Client: Which surface does this minibinder cover on its target, a bacterial DUF2132 domain-containing protein?

The target sequence is: MTSQEQPRNPLHGLTLERIVTDLVDYYGWRELGRRVPVRCFNLDPSISSSLKFLRKTPWAREQVEQLYVQTRRADEREQQRRAKRAESSED

The starting binder is: SLNLTREEKLAILDAFIKKIDEDIKIAKKQGNKEMIAELKVLKSQVKKEAASTDIDNPEIFEMIVKPVANLLKAIGKALEKHGEELKAAAQ

Predicted starting complex, target first:
């Protein structure tokens, strides 16, 4: 069983670009900027400008990475609930 | 459970604004223009949420408080580290 905080880095093999792109696809810019209230998500947001800022700004990158892990776990739980409801309704 | 009144919730958001203002003063003393800009956007967002009736909902209030508290903690550590770096460079 893999966890996000334990001996393996749960973000291993993921680029910052993939993380930001996935978060933007999931939340949209407005909600992302509410959850991590940095300028690059709130003022003329773009993938390019966000990557530039986050690569040089460890405190902000850490917040983005934490949100990504939380989001992936929440999404996985929701997909599991939907699958179980679909099975139950067929019975 | 004991719930917070709207007045108590606004006091919490005001405390965040005061902390942000303190950090802006620190960032100014450090000449950290980028951090000043980030803190001003965060302040604007807290003020916007404090003016909203959405904070009456406890889930929405928590969704506002948690990101702000997390980011302020990360910013505080970054400001402290930069201050130590400036102090070391002056010796």

Consultant: It covers a loop containing the target's Pro37 and Val38, the aromatic rings of Phe53 and Trp59, and a positively charged rim that includes Arg35, Arg39 and Lys56. The binder lays its second and third helices across this patch. All structures and effects on binding here are computed, and none is measured. Each mutant is compared with the parent sequence, meaning the best binder so far.

Client: What does E38F do to the binder?

Consultant: Predicted binding is greatly reduced. The binder's Glu38 hydrogen-bonds to the backbone of the target's Arg39 and rests against Arg39, Phe53 and Trp59. Phenylalanine cannot make that bond, which may be why no reliable complex emerges.

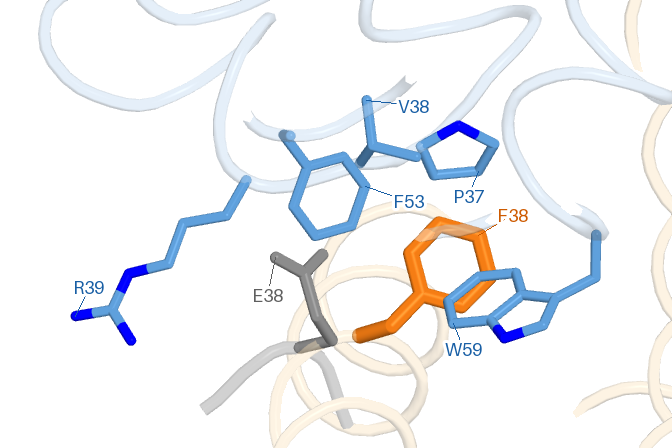
E38F near the target's Arg39, Phe53 and Trp59, with the old side chain gray, the new one orange and target residues blue. Only one of the repeated predictions is pictured each time, with dashes for its possible hydrogen bonds; only those that persist from model to model count as bonds in the text.

Client: And I64D?

Consultant: The predicted effect is strongly negative, and the binder's placement becomes uncertain. Its Ile64, in the third helix, has no consistent contact with the target, so contacts don't explain this. A charge there might disturb the binder's own packing.

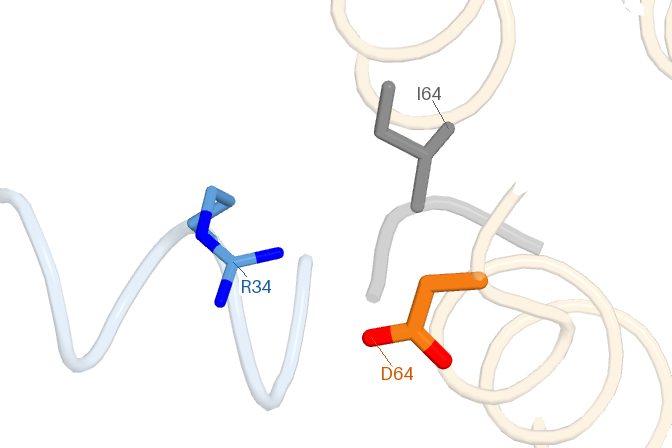
I64D near the target's Arg34, overlaid on the parent's pose.

Client: How does P67I fare?

Consultant: Predicted binding is much weaker. The binder's Pro67 sits against the target's Arg35, while the mutant has no dependable binding mode. A bulkier, branched side chain may fit poorly there.

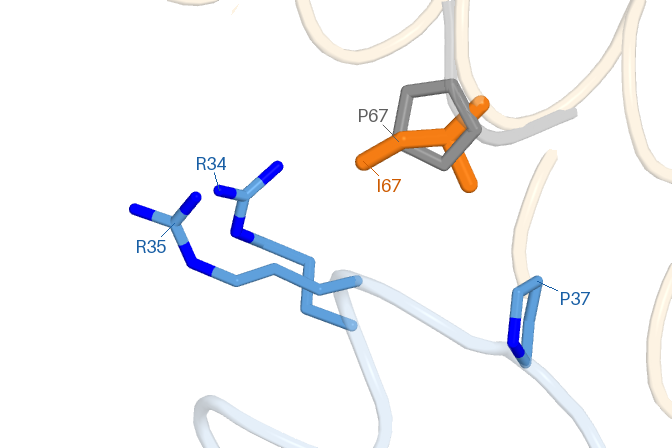
P67I beside the target's Arg34, Arg35 and Pro37, overlaid on the parent's pose.

Client: What about M35I+I64V+L71Y?

Consultant: Predicted binding is reduced. The binder's Ile35 still meets the target's Trp59, Val64 stays off the interface, and Tyr71 keeps leucine's partners, Pro37, Val38 and Trp59. The binder's Glu34 even gains a salt bridge to the target's Arg39. The contacts leave the decline unexplained, and no single substitution can be blamed.

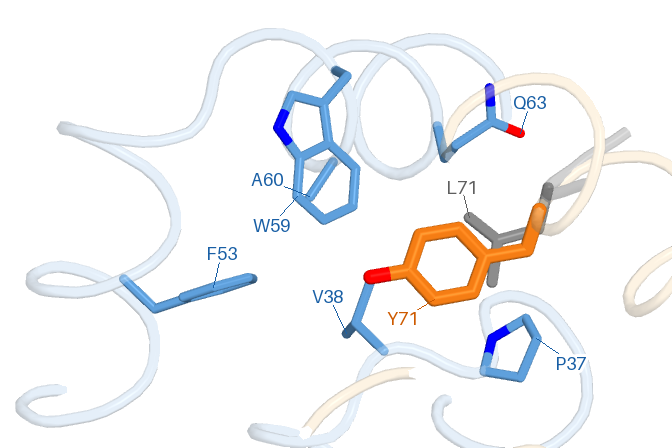
L71Y among the target's Pro37, Val38, Trp59 and Gln63.

Client: What happens with E34H+L71V+I75K?

Consultant: This is predicted to diminish binding sharply, leaving no trustworthy pose. In the parent sequence, Glu34 forms a salt bridge with the target's Lys56, while Leu71 and Ile75 cover its Trp59. Losing the acid, shrinking the leucine or bringing a charge to the ring could each contribute.

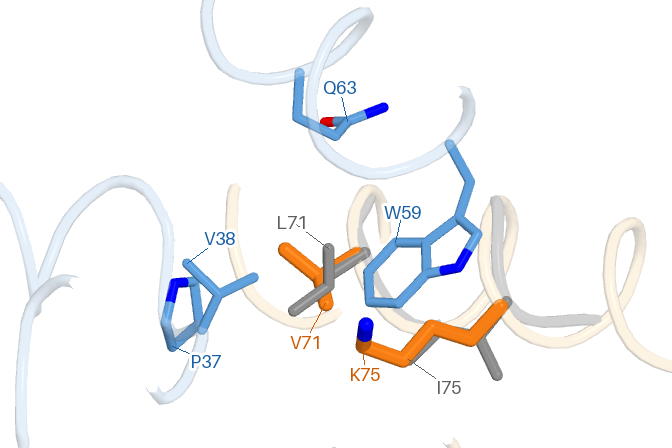
L71V and I75K near the target's Pro37, Val38 and Trp59, overlaid on the parent's pose.

Client: Does L42I make a difference?

Consultant: Predicted binding is essentially unchanged, so the parent sequence stays. Isoleucine lies against the target's Pro37 as leucine does, offering similar hydrocarbon surface. Elsewhere, gains and losses appear to balance: the binder's Gln45 settles against the target's Arg34 and Pro37, for example, while its Pro67 leaves Arg35.

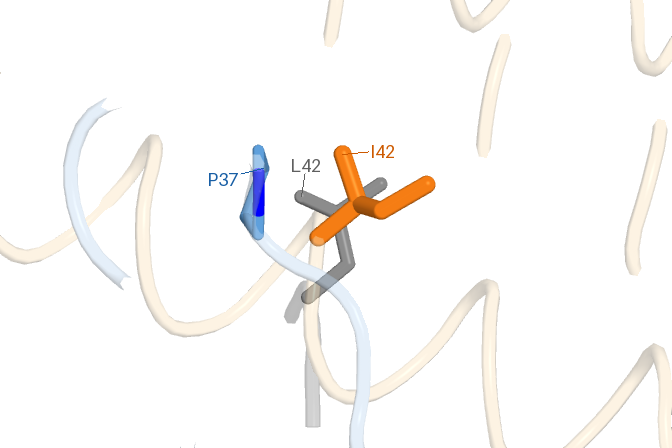
L42I beside the target's Pro37.

Client: What is the result for E38V?

Consultant: Predicted binding is far weaker, with no convincing complex. Valine is short and cannot replace glutamate's hydrogen bond to the backbone of the target's Arg39. With both large and small nonpolar replacements faring badly, the polar tip probably matters.

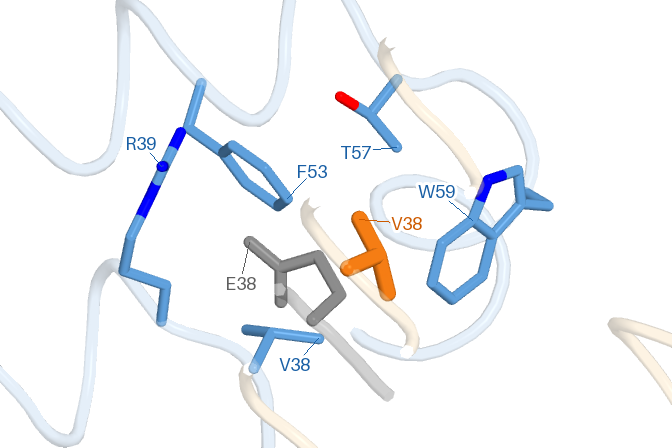
E38V near the target's Arg39, Phe53 and Trp59.

Client: And E34D+M35K+N70T?

Consultant: The predicted effect is negative and large, and the pose is unresolved. The mutant shortens the acid that pairs with the target's Lys56, charges a position that covers Trp59, and replaces an asparagine that only grazes Gln63. Lysine near a positive rim is a plausible problem, but it isn't isolated here.

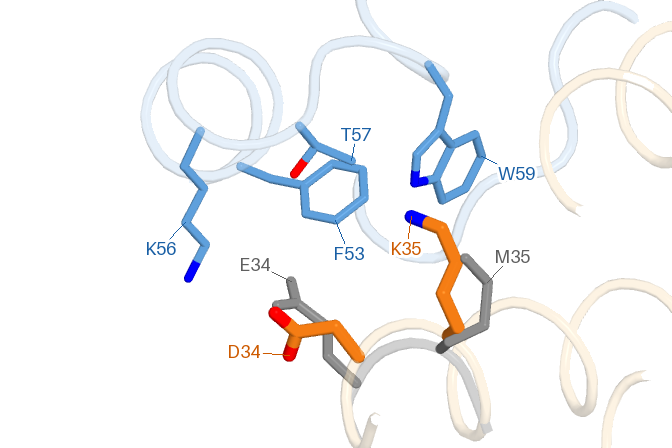
E34D and M35K near the target's Phe53, Lys56 and Trp59, overlaid on the parent's pose.

Client: How about M63W?

Consultant: The predicted effect is neutral, and it is not kept. The binder's Met63 just brushes the target's Glu31 and Arg35. Tryptophan leans on the target's Arg34, and its backbone forms a hydrogen bond to that residue. This edge seems to accommodate bulk without rewarding it.

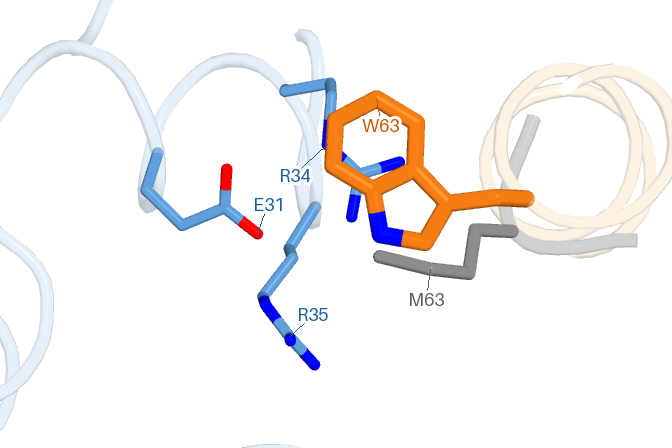
M63W beside the target's Glu31, Arg34 and Arg35.

Client: What does E49Q+I64E+L71I do?

Consultant: Predicted binding is severely reduced, and the binder finds no reliable position. Its Glu49 only skims the target's Arg34, whereas its Leu71 nestles among Pro37, Val38 and Trp59. An acid at binder position 64 echoes I64D and could be enough, though the other substitutions may contribute.

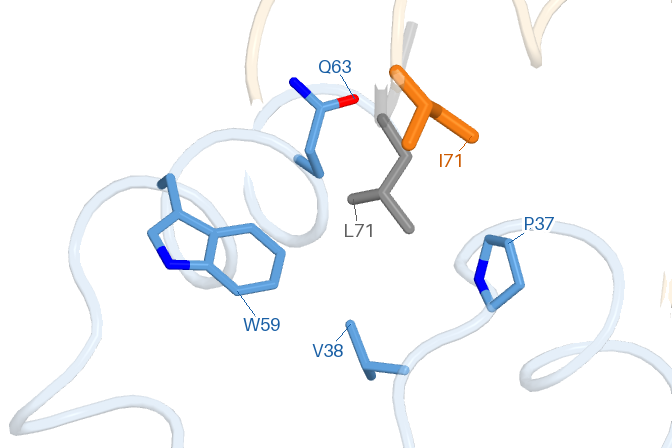
L71I near the target's Pro37, Val38 and Trp59, overlaid on the parent's pose.

Client: And V41N?

Consultant: Predicted binding is improved, and this mutant becomes the parent sequence. Valine and asparagine both rest against the target's Arg39, so the contacts offer no clear explanation. An amide may suit the polar surroundings of this loop.

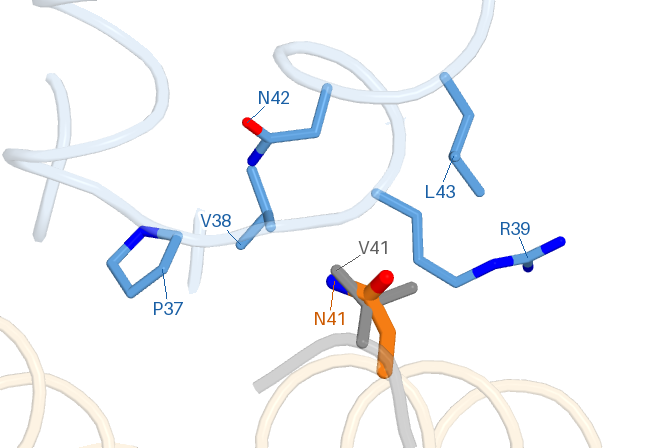
V41N near the target's Pro37, Arg39 and Asn42.

Client: What does P67S do to that sequence?

Consultant: It is predicted to diminish binding greatly. The proline that sits against the target's Arg35 is gone, and no dependable pose remains. Serine is more flexible and less hydrophobic, and apparently cannot stand in for proline in this sequence.

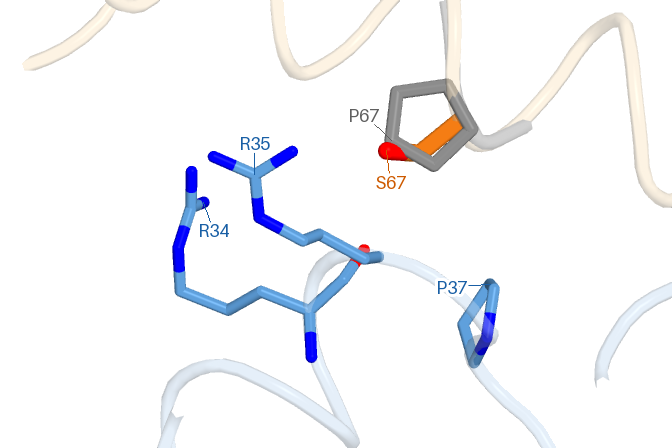
P67S beside the target's Arg34, Arg35 and Pro37, overlaid on the parent's pose.

Client: What about E34Y+Q45W+A74L?

Consultant: Predicted binding is much weaker, and the arrangement is uncertain. Tyrosine removes the salt bridge to the target's Lys56, tryptophan replaces a glutamine that lightly touches Pro37, and leucine enlarges an alanine lying against Gln63. Crowding is possible, but the three effects cannot be separated.

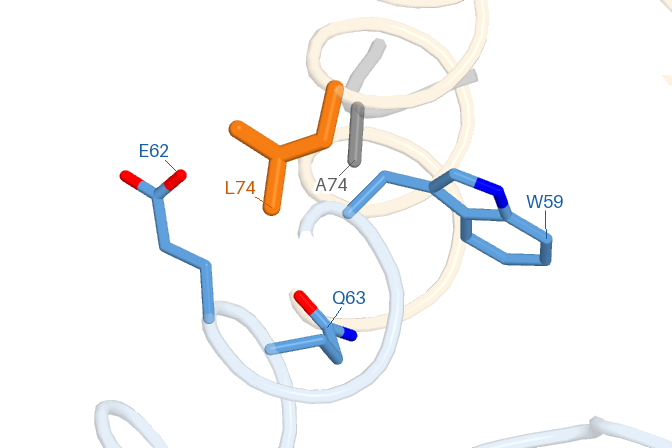
A74L near the target's Trp59, Glu62 and Gln63.

Client: How does M35Q+E38Q+A78L turn out?

Consultant: The predicted effect is heavily negative, with no credible pose. All three binder positions touch the target's Trp59 in the parent sequence. The mutant makes one more polar, strips the charge from Glu38 and enlarges an alanine, any of which might spoil the fit around the ring.

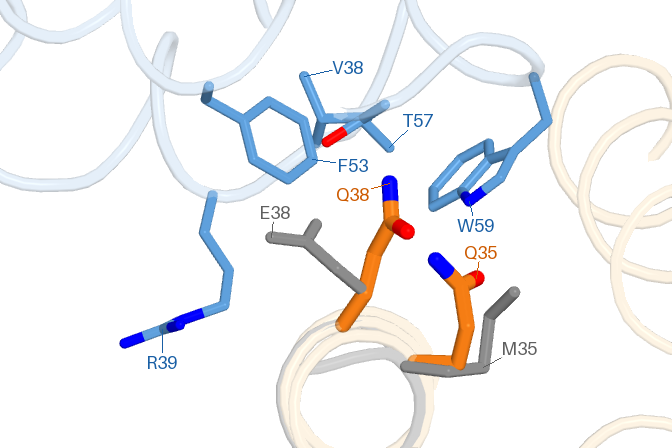
E38Q and M35Q near the target's Arg39, Phe53 and Trp59, overlaid on the parent's pose.

Client: And Q45V+P67S+L71M?

Consultant: Predicted binding is stronger, so all three are carried into the parent sequence. The binder's Val45 packs against the target's Pro37, which glutamine hardly reaches. Ser67 hydrogen-bonds to the backbone of the target's Arg34 and Arg35, and Met71 keeps leucine's contacts with Pro37, Val38 and Trp59. The binder's Asn41 also gains a hydrogen bond to the target's Asn42, and its Glu49 a salt bridge to Arg34.

Since P67S alone has a strongly negative predicted effect, its value evidently depends on the accompanying substitutions. Perhaps they let the helices settle where serine can reach the backbone, but none earns individual credit.

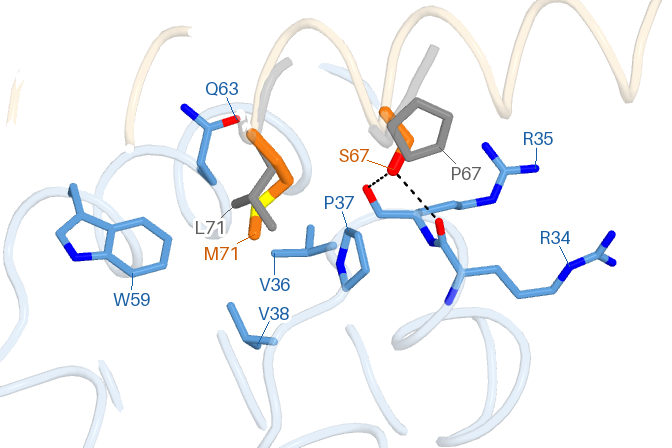
L71M and P67S near the target's Arg34, Arg35, Pro37, Val38 and Trp59.

Client: What happens with M35R+L42Y+K48H?

Consultant: Predicted binding is greatly reduced, and the binder adopts a different pose. Its position 35 loses the target's Trp59, which His48, previously off the interface, now touches. Tyr42 keeps Pro37 and reaches the target's Arg35 and the backbone of Arg34. These new contacts seem a poor exchange for the original fit.

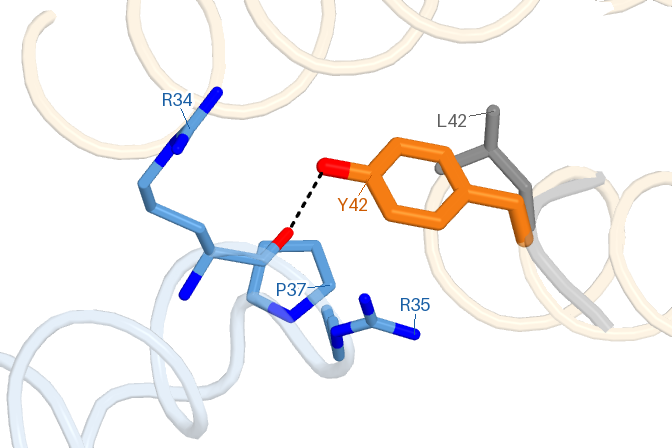
L42Y near the target's Arg34, Arg35 and Pro37, with the parent overlaid on the new pose.

Client: And E34D+N41F+V45Q?

Consultant: Predicted binding is about the same, and the parent sequence stands. The binder's Asp34 loses glutamate's salt bridge to the target's Lys56. Phe41 trades asparagine's hydrogen bonds for broad packing from the target's Pro37 to Leu43, while Gln45 still meets Pro37. Extra packing may offset the lost polar bonds.

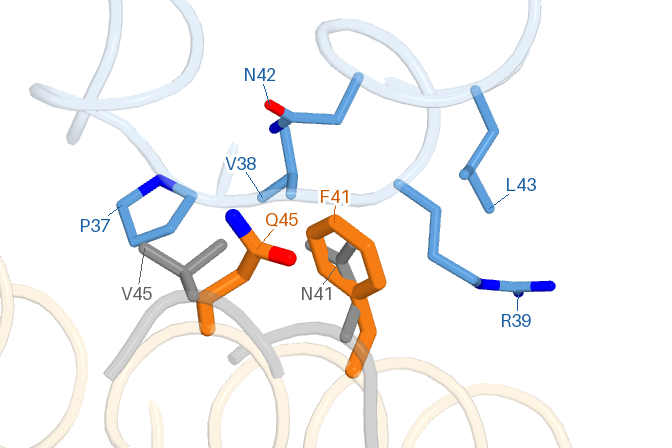
N41F and V45Q near the target's Pro37, Val38, Arg39, Asn42 and Leu43.

Client: How does L42Q+D54E+M63P compare?

Consultant: Predicted binding is far weaker. The binder's Gln42 still touches the target's Pro37 and Glu54 retains the salt bridge to Arg34, but Pro63 nearly loses methionine's contact with Arg35. The binder's Ser67 also loses its bond to the backbone of Arg34. Proline could distort the third helix, or glutamine may be too polar for its site.

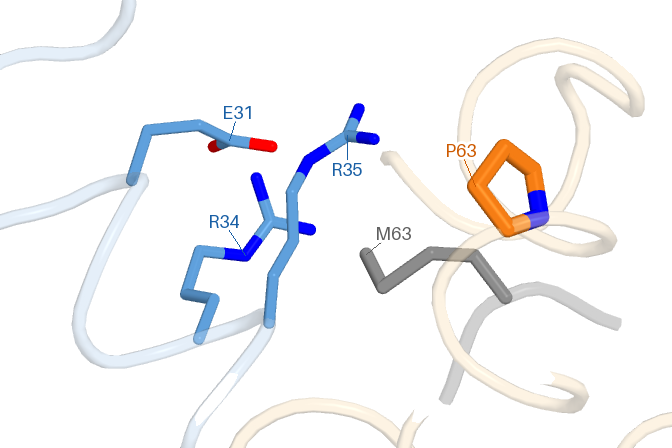
M63P beside the target's Glu31, Arg34 and Arg35.

Client: What about L42V?

Consultant: Predicted binding is effectively unchanged, so leucine stays. Valine still covers the target's Pro37. The binder's Met71 picks up the target's Val36 and Gln63, while its Glu34 slips off Phe53. As with isoleucine, a modest aliphatic side chain appears sufficient.

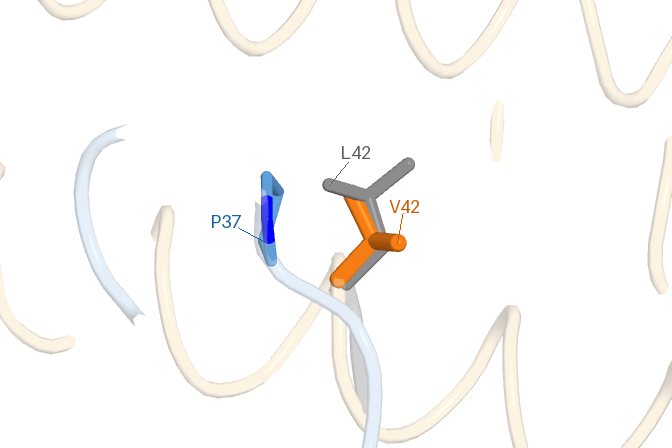
L42V beside the target's Pro37.

Client: Which design comes out best overall?

Consultant: The one carrying V41N+Q45V+P67S+L71M. Its predicted binding is much stronger than the starting binder's, and its interface is modelled with confidence.

Its sequence is: SLNLTREEKLAILDAFIKKIDEDIKIAKKQGNKEMIAELKNLKSVVKKEAASTDIDNPEIFEMIVKSVANMLKAIGKALEKHGEELKAAAQ

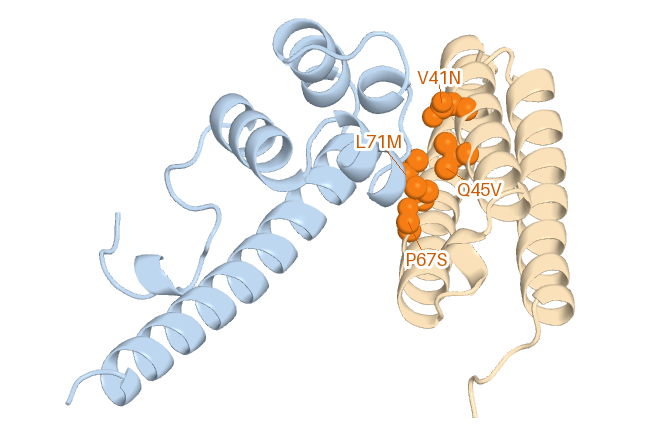
The final complex, with the target pale blue, the binder pale orange and side chains that differ from the start as orange spheres.

Client: So what does this target want from a binder?

Consultant: The predictions favor nonpolar cover for the target's Trp59 and Pro37. The binder's Met35, Met71, Ile75 and the small Ala74 and Ala78 surround the tryptophan, while Met71, Val45 and leucine, isoleucine or valine at 42 meet the proline. Much of this rests on contacts and combined substitutions, so individual preferences are tentative.

They also favor polar side chains that reach the target's backbone, above all the binder's Glu38 at Arg39. Asparagine suits binder position 41, although phenylalanine is tolerated in one combination, and serine at 67 is favored only alongside Val45 and Met71. The binder's Glu34, Glu49 and Asp54 pair with the target's Lys56 and Arg34, though the bridge to Lys56 appears negotiable.

The predictions argue against replacing the binder's Glu38, placing an acid at 64 or changing Pro67 alone. Less certainly, they discourage positive charges beside the target's Trp59, larger residues at binder positions 74 and 78, and proline at 63.